The target is a polymerase nucleotidyl transferase domain-containing protein from Candidatus Marsarchaeota.

Target sequence: MEPLRTLKTLKAWRSLVDTIKTELKEHFEEMYVYGSVLTGRLTGSSDIDVILVCTNCNVTQAKIMAYQIIEKKIGYENSLLFDITVIKYENKHKPPYLWLLKGAQRIF

Starting nanobody, numbered sequentially along the chain: QVQLQESGGGLVQPGGSLRLSCAASGFTFRRSADSWVRQAPGEGREWVSTIITPIDEPYYADSVKGRFTIARDNVKNTLYLLMDSLKSDDTAVYYCARHDLDDADNRYWGQGTQVTVSS

Modelled complex:
Amino acid sequence: MEPLRTLKTLKAWRSLVDTIKTELKEHFEEMYVYGSVLTGRLTGSSDIDVILVCTNCNVTQAKIMAYQIIEKKIGYENSLLFDITVIKYENKHKPPYLWLLKGAQRIF
Amino acid sequence: QVQLQESGGGLVQPGGSLRLSCAASGFTFRRSADSWVRQAPGEGREWVSTIITPIDEPYYADSVKGRFTIARDNVKNTLYLLMDSLKSDDTAVYYCARHDLDDADNRYWGQGTQVTVSS
């Protein structure tokens, strides 16, 4: 994706998140966005940083499934903008995730 | 192999300043939480400060807020703790730690550096 197209798409990150969140909600307890998309300090190398929270899941397989859902909903090129981290519910209350989530925007 | 090496500790008078460094080598995580943790004699470990690389957002324990500053140089892959207005209660071994955000159980620790605040 061209750097200027990438930056324009990153500025519209809320629209991309709105498109994917309904299906992600079927598989994950919570979804948060954090990082440079919230601060507005974007470059062509910036990402849409996401934390997904699950209970009783295999985090590696859940991450793969999340990327598959994202790719299906918004296409391969846009899916490359997302950096997905899956954590278990027990980890959301422990550093560093406890702190990271305080500054994050909760999507669901 | 990730290796963390602290330096910059020493003996300082109350009210003084020190800068701790933590050089990382062997591996870099694009998304990490880098922390300082201290252990005073006879006590458990106490979290001091964390900076999270993707957002460059610093976090501080209440006991050090306003006196300590955490910073990271991503080019040198080095973490700093700037300590001002030091008190005797700050005496401890200071450890740096690196946590890969993509692996909740993966943490790397340094060997520690001694900070002693004494008149």

All structures and outcomes here were computed, and no affinity was measured.

The mutation I52->N, in the nanobody's CDR2, ranked far lower than the starting design, which served as the reference. I52 had rested against L100 on a target helix, whereas the mutant could not be placed on the target with confidence. A polar amide was probably a poor partner for that leucine.

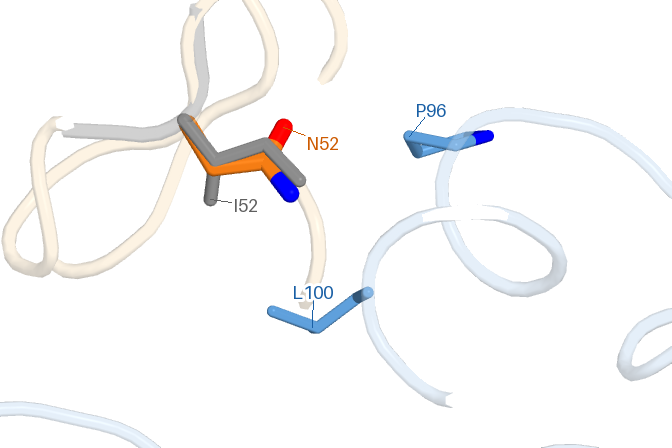
I52->N laid onto the reference pose near target P96 and L100, with the old side chain gray, the new one orange and target residues blue. Dashes in these pictures mark polar contacts in a single prediction; some don't hold up in repeat predictions, and the text doesn't count them.

L101->I, in CDR3, left the ranking essentially unchanged and was not kept. The backbone hydrogen bond to target Y97 survived, while the side chain moved from target P96 and Y97 to L100. The pose shifted, bringing binder S35 and V37 against target W99 but removing other contacts, including the hydrogen bond from binder R31 to target T85. Gains and losses apparently cancelled.

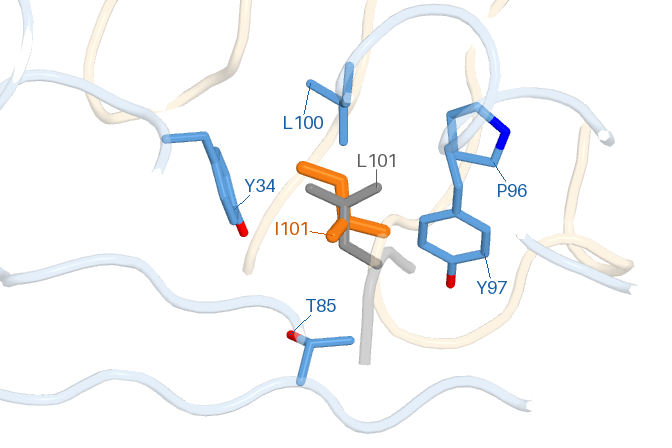
L101->I with target Y34, T85, P96, Y97 and L100.

I52->F was predicted to destabilize the complex greatly. No reliable binding pose emerged once phenylalanine replaced the isoleucine beside target L100. Taken with the asparagine mutant, this suggested that the position needed the right shape as well as hydrophobicity.

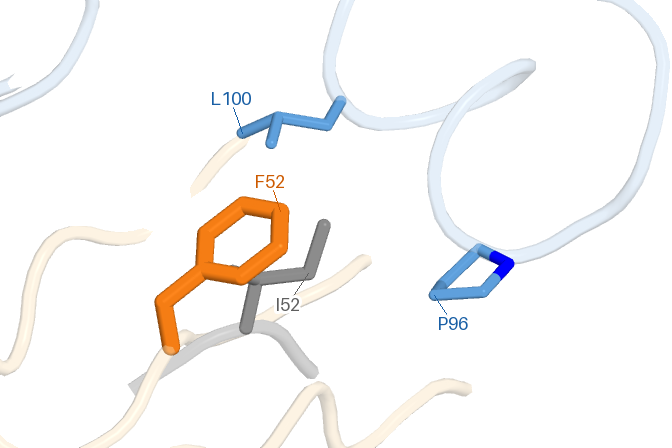
I52->F beside target P96 and L100.

The CDR2 mutant I55->E ranked about level with the reference, which stayed in place. Isoleucine had contacted target Y34 and L100; glutamate instead lay near the like charges of target D47 and D49. That exchange looked unfavorable, but the pose shifted, and new contacts from binder S35 and V37 to target W99 may have compensated.

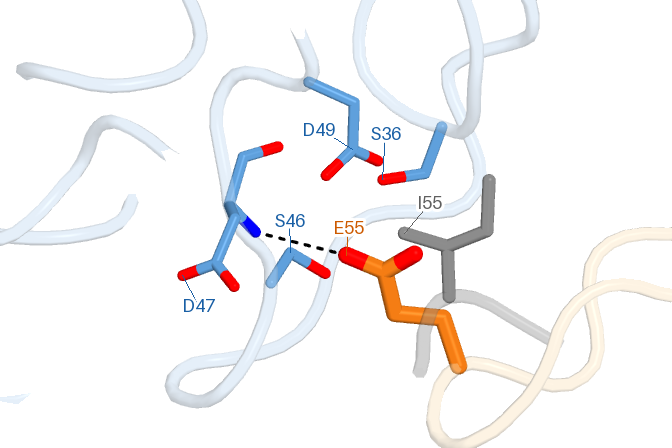
I55->E, with the old binder laid onto the new pose, near target S36, S46, D47 and D49.

A104->K, in CDR3, was expected to reduce affinity sharply. The alanine had fitted against target N91 and Y97, and with lysine the binder's placement became uncertain. A long, charged side chain may not have suited a spot occupied by a methyl group.

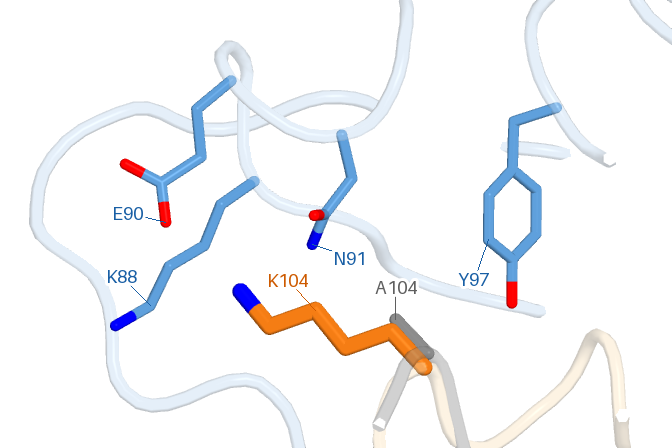
A104->K laid onto the reference pose, with target K88, E90, N91 and Y97.

With R31->D in CDR1, the nanobody ranked far lower. Arginine had lain against target D83, forming a salt bridge with it and a hydrogen bond with target T85. The mutant had no dependable pose, plausibly because reversing the charge turned attraction to D83 into repulsion.

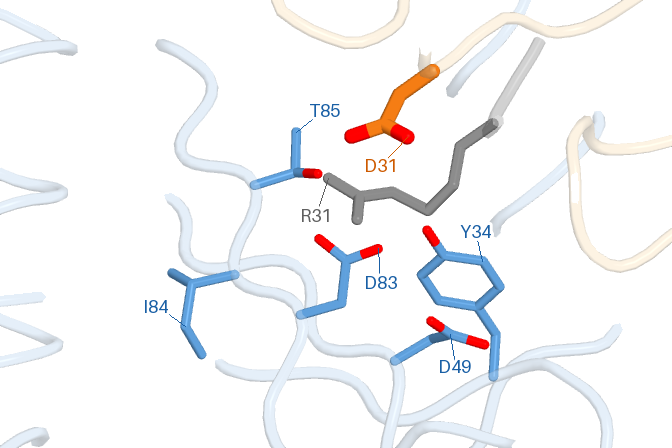
R31->D with target Y34, D49, D83, I84 and T85.

D102->K, in CDR3, made little difference to predicted stability and was set aside. Lysine retained the hydrogen bond to target T85, adding a salt bridge to target D83 and a hydrogen bond to the backbone of target I84. It also approached the positive target K63, which may have offset those gains. Binder R31 meanwhile traded its bond to T85 for a salt bridge with target D47.

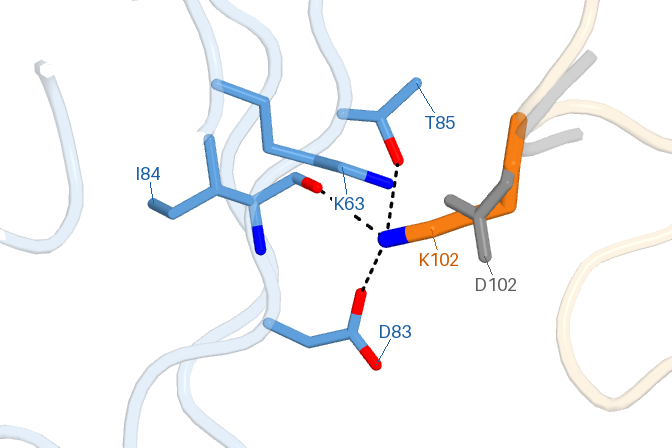
D102->K among target K63, D83, I84 and T85.

The neighboring mutation D103->F was predicted to destabilize the complex severely. The aspartate had only grazed target Y97, yet the mutant could not be docked convincingly. The contacts did not explain so large an effect.

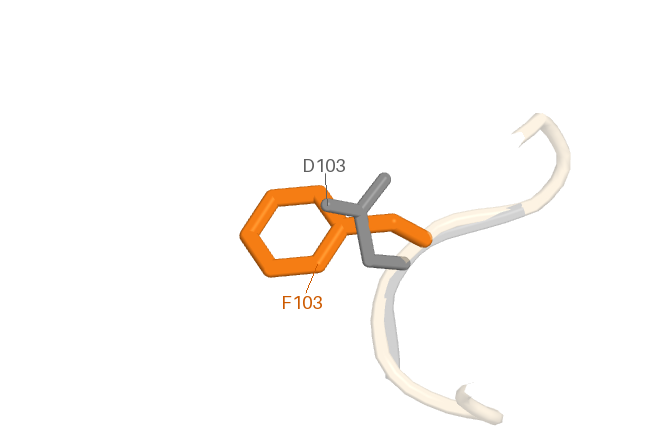
D103->F, with no target residue close enough to be drawn.

R31->T/D103->F also ranked far below the reference. Threonine removed the charge that had paired with target D83, and no trustworthy pose was found. Since D103->F had fared similarly alone, this mutant revealed little about threonine itself.

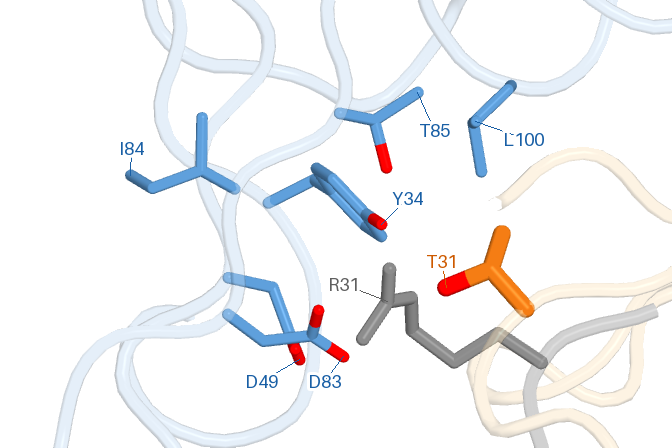
R31->T with target Y34, D49, D83, I84, T85 and L100.

For R31->Y/Y59->D, the prediction was a large reduction in affinity. Tyrosine could not reproduce the arginine's salt bridge to target D83, and aspartate removed the CDR2 ring that had leaned on target W99. The binding mode became uncertain, and either mutation could have been responsible.

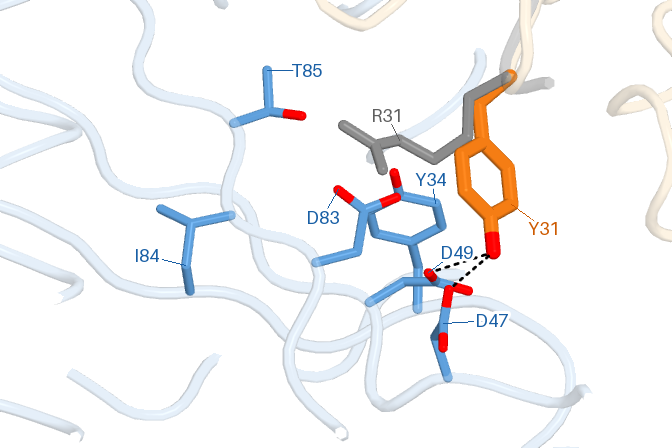
R31->Y with target Y34, D47, D49, D83, I84 and T85.

D103->L ranked far lower. Like phenylalanine, leucine left the complex without a credible pose, although the aspartate had scarcely met target Y97. One possible reading was that D103 supported the shape of CDR3 in a way these hydrophobic residues could not.

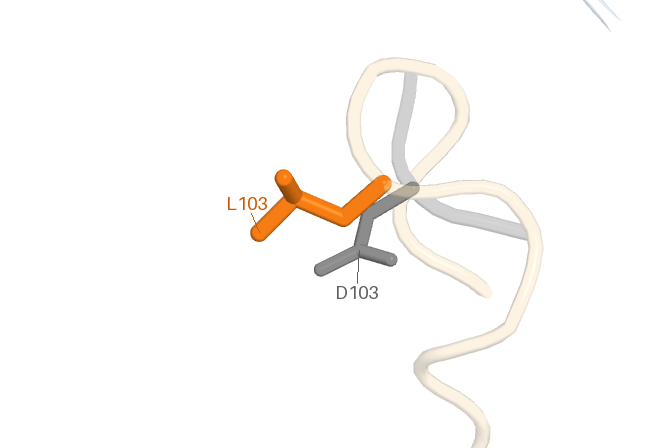
D103->L, with no target residue near enough to show.

R31->K was predicted to stabilize the complex and became the new reference. Lysine preserved both the close contact and the salt bridge with target D83, while giving up the hydrogen bond to target T85. The contacts alone did not account for the gain, though a slimmer positive side chain may have fitted this acidic patch more easily.

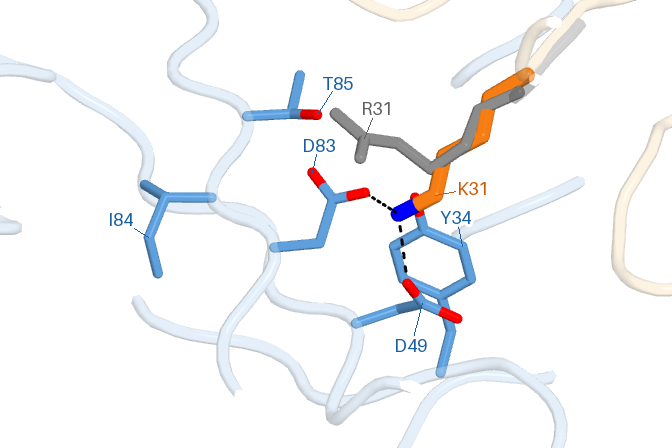
R31->K with target Y34, D49, D83, I84 and T85.

L101->I, now made alongside K31, ranked higher and was carried forward. The side chain left target P96 and Y97 for T85, keeping the backbone hydrogen bond to Y97. As the pose shifted, binder S35 and V37 replaced binder T50 and I52 against target W99. Binder K31 also lost its packing with target D83, and binder R30 neared target K63. The same mutation had been neutral alongside R31, so its value appeared to depend on the background.

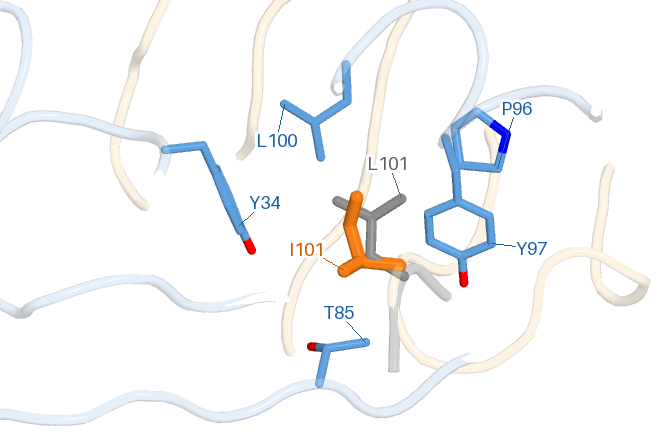
L101->I in the K31 background, with target Y34, T85, P96, Y97 and L100.

Predicted affinity held roughly steady with D56->A in CDR2, and the reference was retained. D56 had made a backbone hydrogen bond to target R41, whereas alanine had no lasting contact with the target. That bond seemed to contribute little.

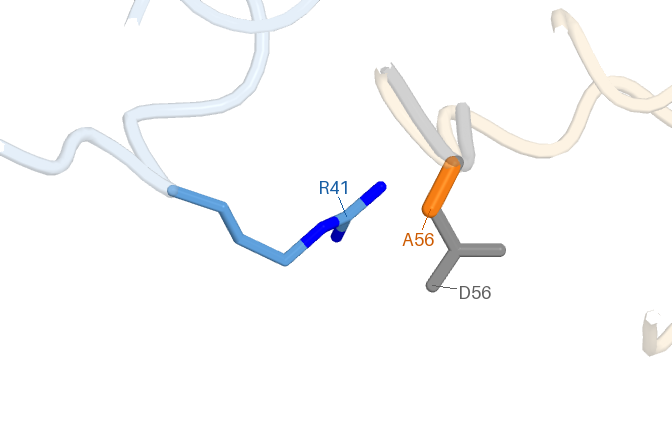
D56->A near target R41.

D102->N was expected to reduce affinity. Asparagine still donated or accepted a hydrogen bond at target T85, but binder K31 lost a hydrogen bond to target Y34, and binder I101 came away from T85. The cost may have lain in these indirect changes. Loss of negative charge alone was a doubtful explanation, since lysine had been tolerated here in the starting design.

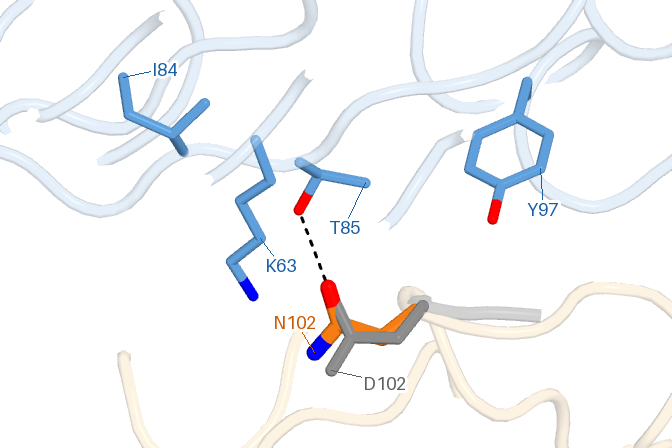
D102->N with target K63, I84, T85 and Y97.

The double mutant R30->V/D56->W ranked much lower. Neither new side chain engaged the target consistently. In CDR1, the salt bridge from R30 to target D83 disappeared, along with its proximity to target K63; in CDR2, the backbone bond to target R41 went too. Binder D102 also ended up near the like charge of D83. The neutral D56->A result cast suspicion on the loss of R30, but bulky tryptophan could have carried its own cost.

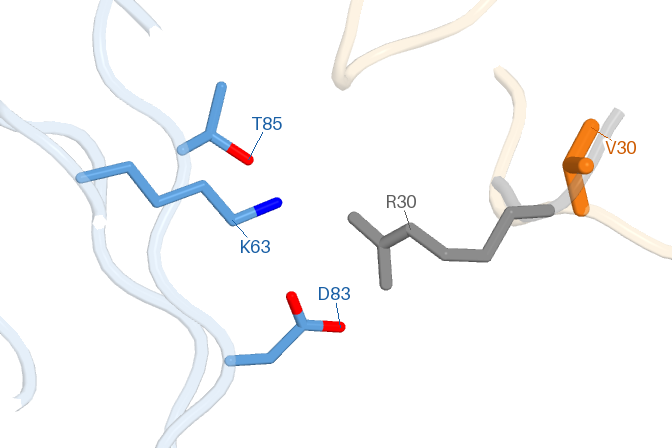
R30->V with target K63, D83 and T85.

T50->V/Y59->I, both in CDR2, was predicted to destabilize the complex. Valine settled against target W99, which threonine had only brushed. Y59, however, had hydrogen-bonded to the backbone of target G35 and contacted target L100 and G103, while isoleucine hardly reached L100. Binder E57 also parted from G35. These losses presumably outweighed the added packing.

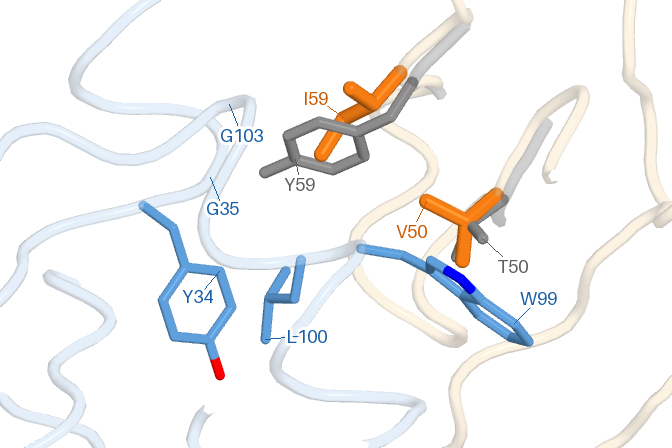
T50->V/Y59->I with target Y34, G35, W99, L100 and G103.

Y59->I/R107->E was expected to enhance affinity, and this pair entered the reference. Here I59 maintained contact with target L100 and G103, though the hydrogen bond to target G35 was lost. Binder K31 and I52 gained packing against target Y34, as did binder I101 against target L100. Position 107, in CDR3, had no persistent target contact before or after, so any effect there was probably indirect. Neither mutation was tested alone, and the credit belonged to the pair.

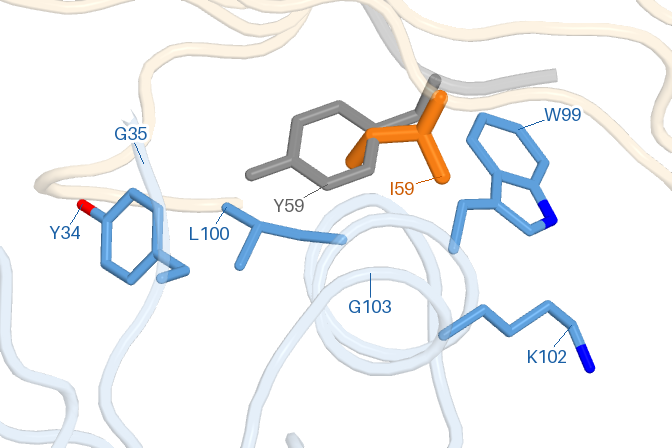
Y59->I with target Y34, G35, W99, L100, K102 and G103.

D100->I, in CDR3, ranked lower and was dropped. Aspartate had lightly touched target Y97, and isoleucine found no stable partner. Binder D102 gained bonds to target K63 and T85 but approached the negative target D83. Binder R30 moved away from K63 and lost its salt bridge to D83, while binder I55 left target Y34. The penalty likely came from this wider rearrangement.

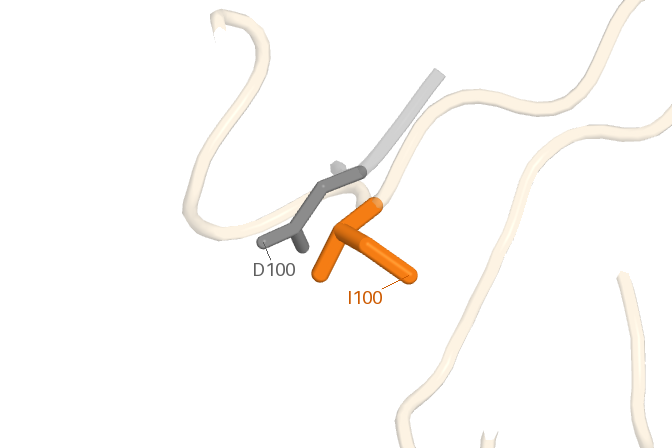
D100->I, with no target residue within drawing range.

The best design overall carried R31->K/Y59->I/L101->I/R107->E. It ranked far higher than the starting nanobody, and its interface was predicted with confidence.

Final sequence: QVQLQESGGGLVQPGGSLRLSCAASGFTFRKSADSWVRQAPGEGREWVSTIITPIDEPIYADSVKGRFTIARDNVKNTLYLLMDSLKSDDTAVYYCARHDIDDADNEYWGQGTQVTVSS

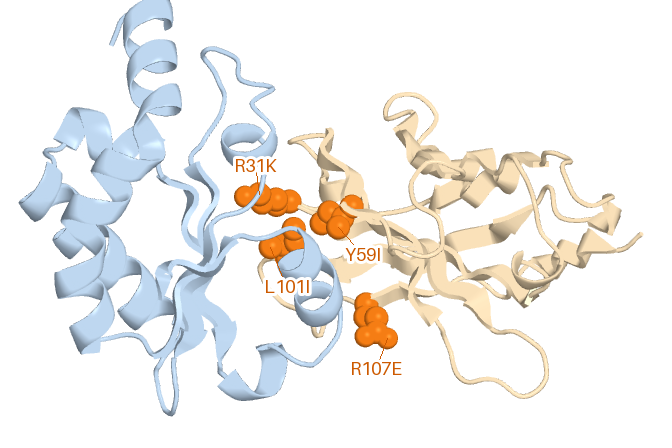
The whole final complex, with the target pale blue, the binder pale orange and side chains that differ from the start as orange spheres.

The predictions favored a binder that covered the target's helical surface from P96 to G103 with largely nonpolar contacts. Binder S35, V37, W47, H99 and W109 surrounded target W99, while isoleucines at binder positions 52, 59 and 101 met target L100. Binder I52 and I55 contacted target Y34, and target Y97 was held by the small binder A104 and a backbone hydrogen bond from I101. The isoleucines at 59 and 101 were favored only in combination with particular other mutations.

Around that core, the predictions favored complementary charges: binder K31 paired with target D49 and D83, binder R30 with D83, and binder E57 with target R41. On the binder, they argued against an acid at 31, asparagine or phenylalanine at 52, lysine at 104 and asparagine at 102. They also disfavored hydrophobic replacements for binder D100 and D103, even though those aspartates made almost no contact with the target.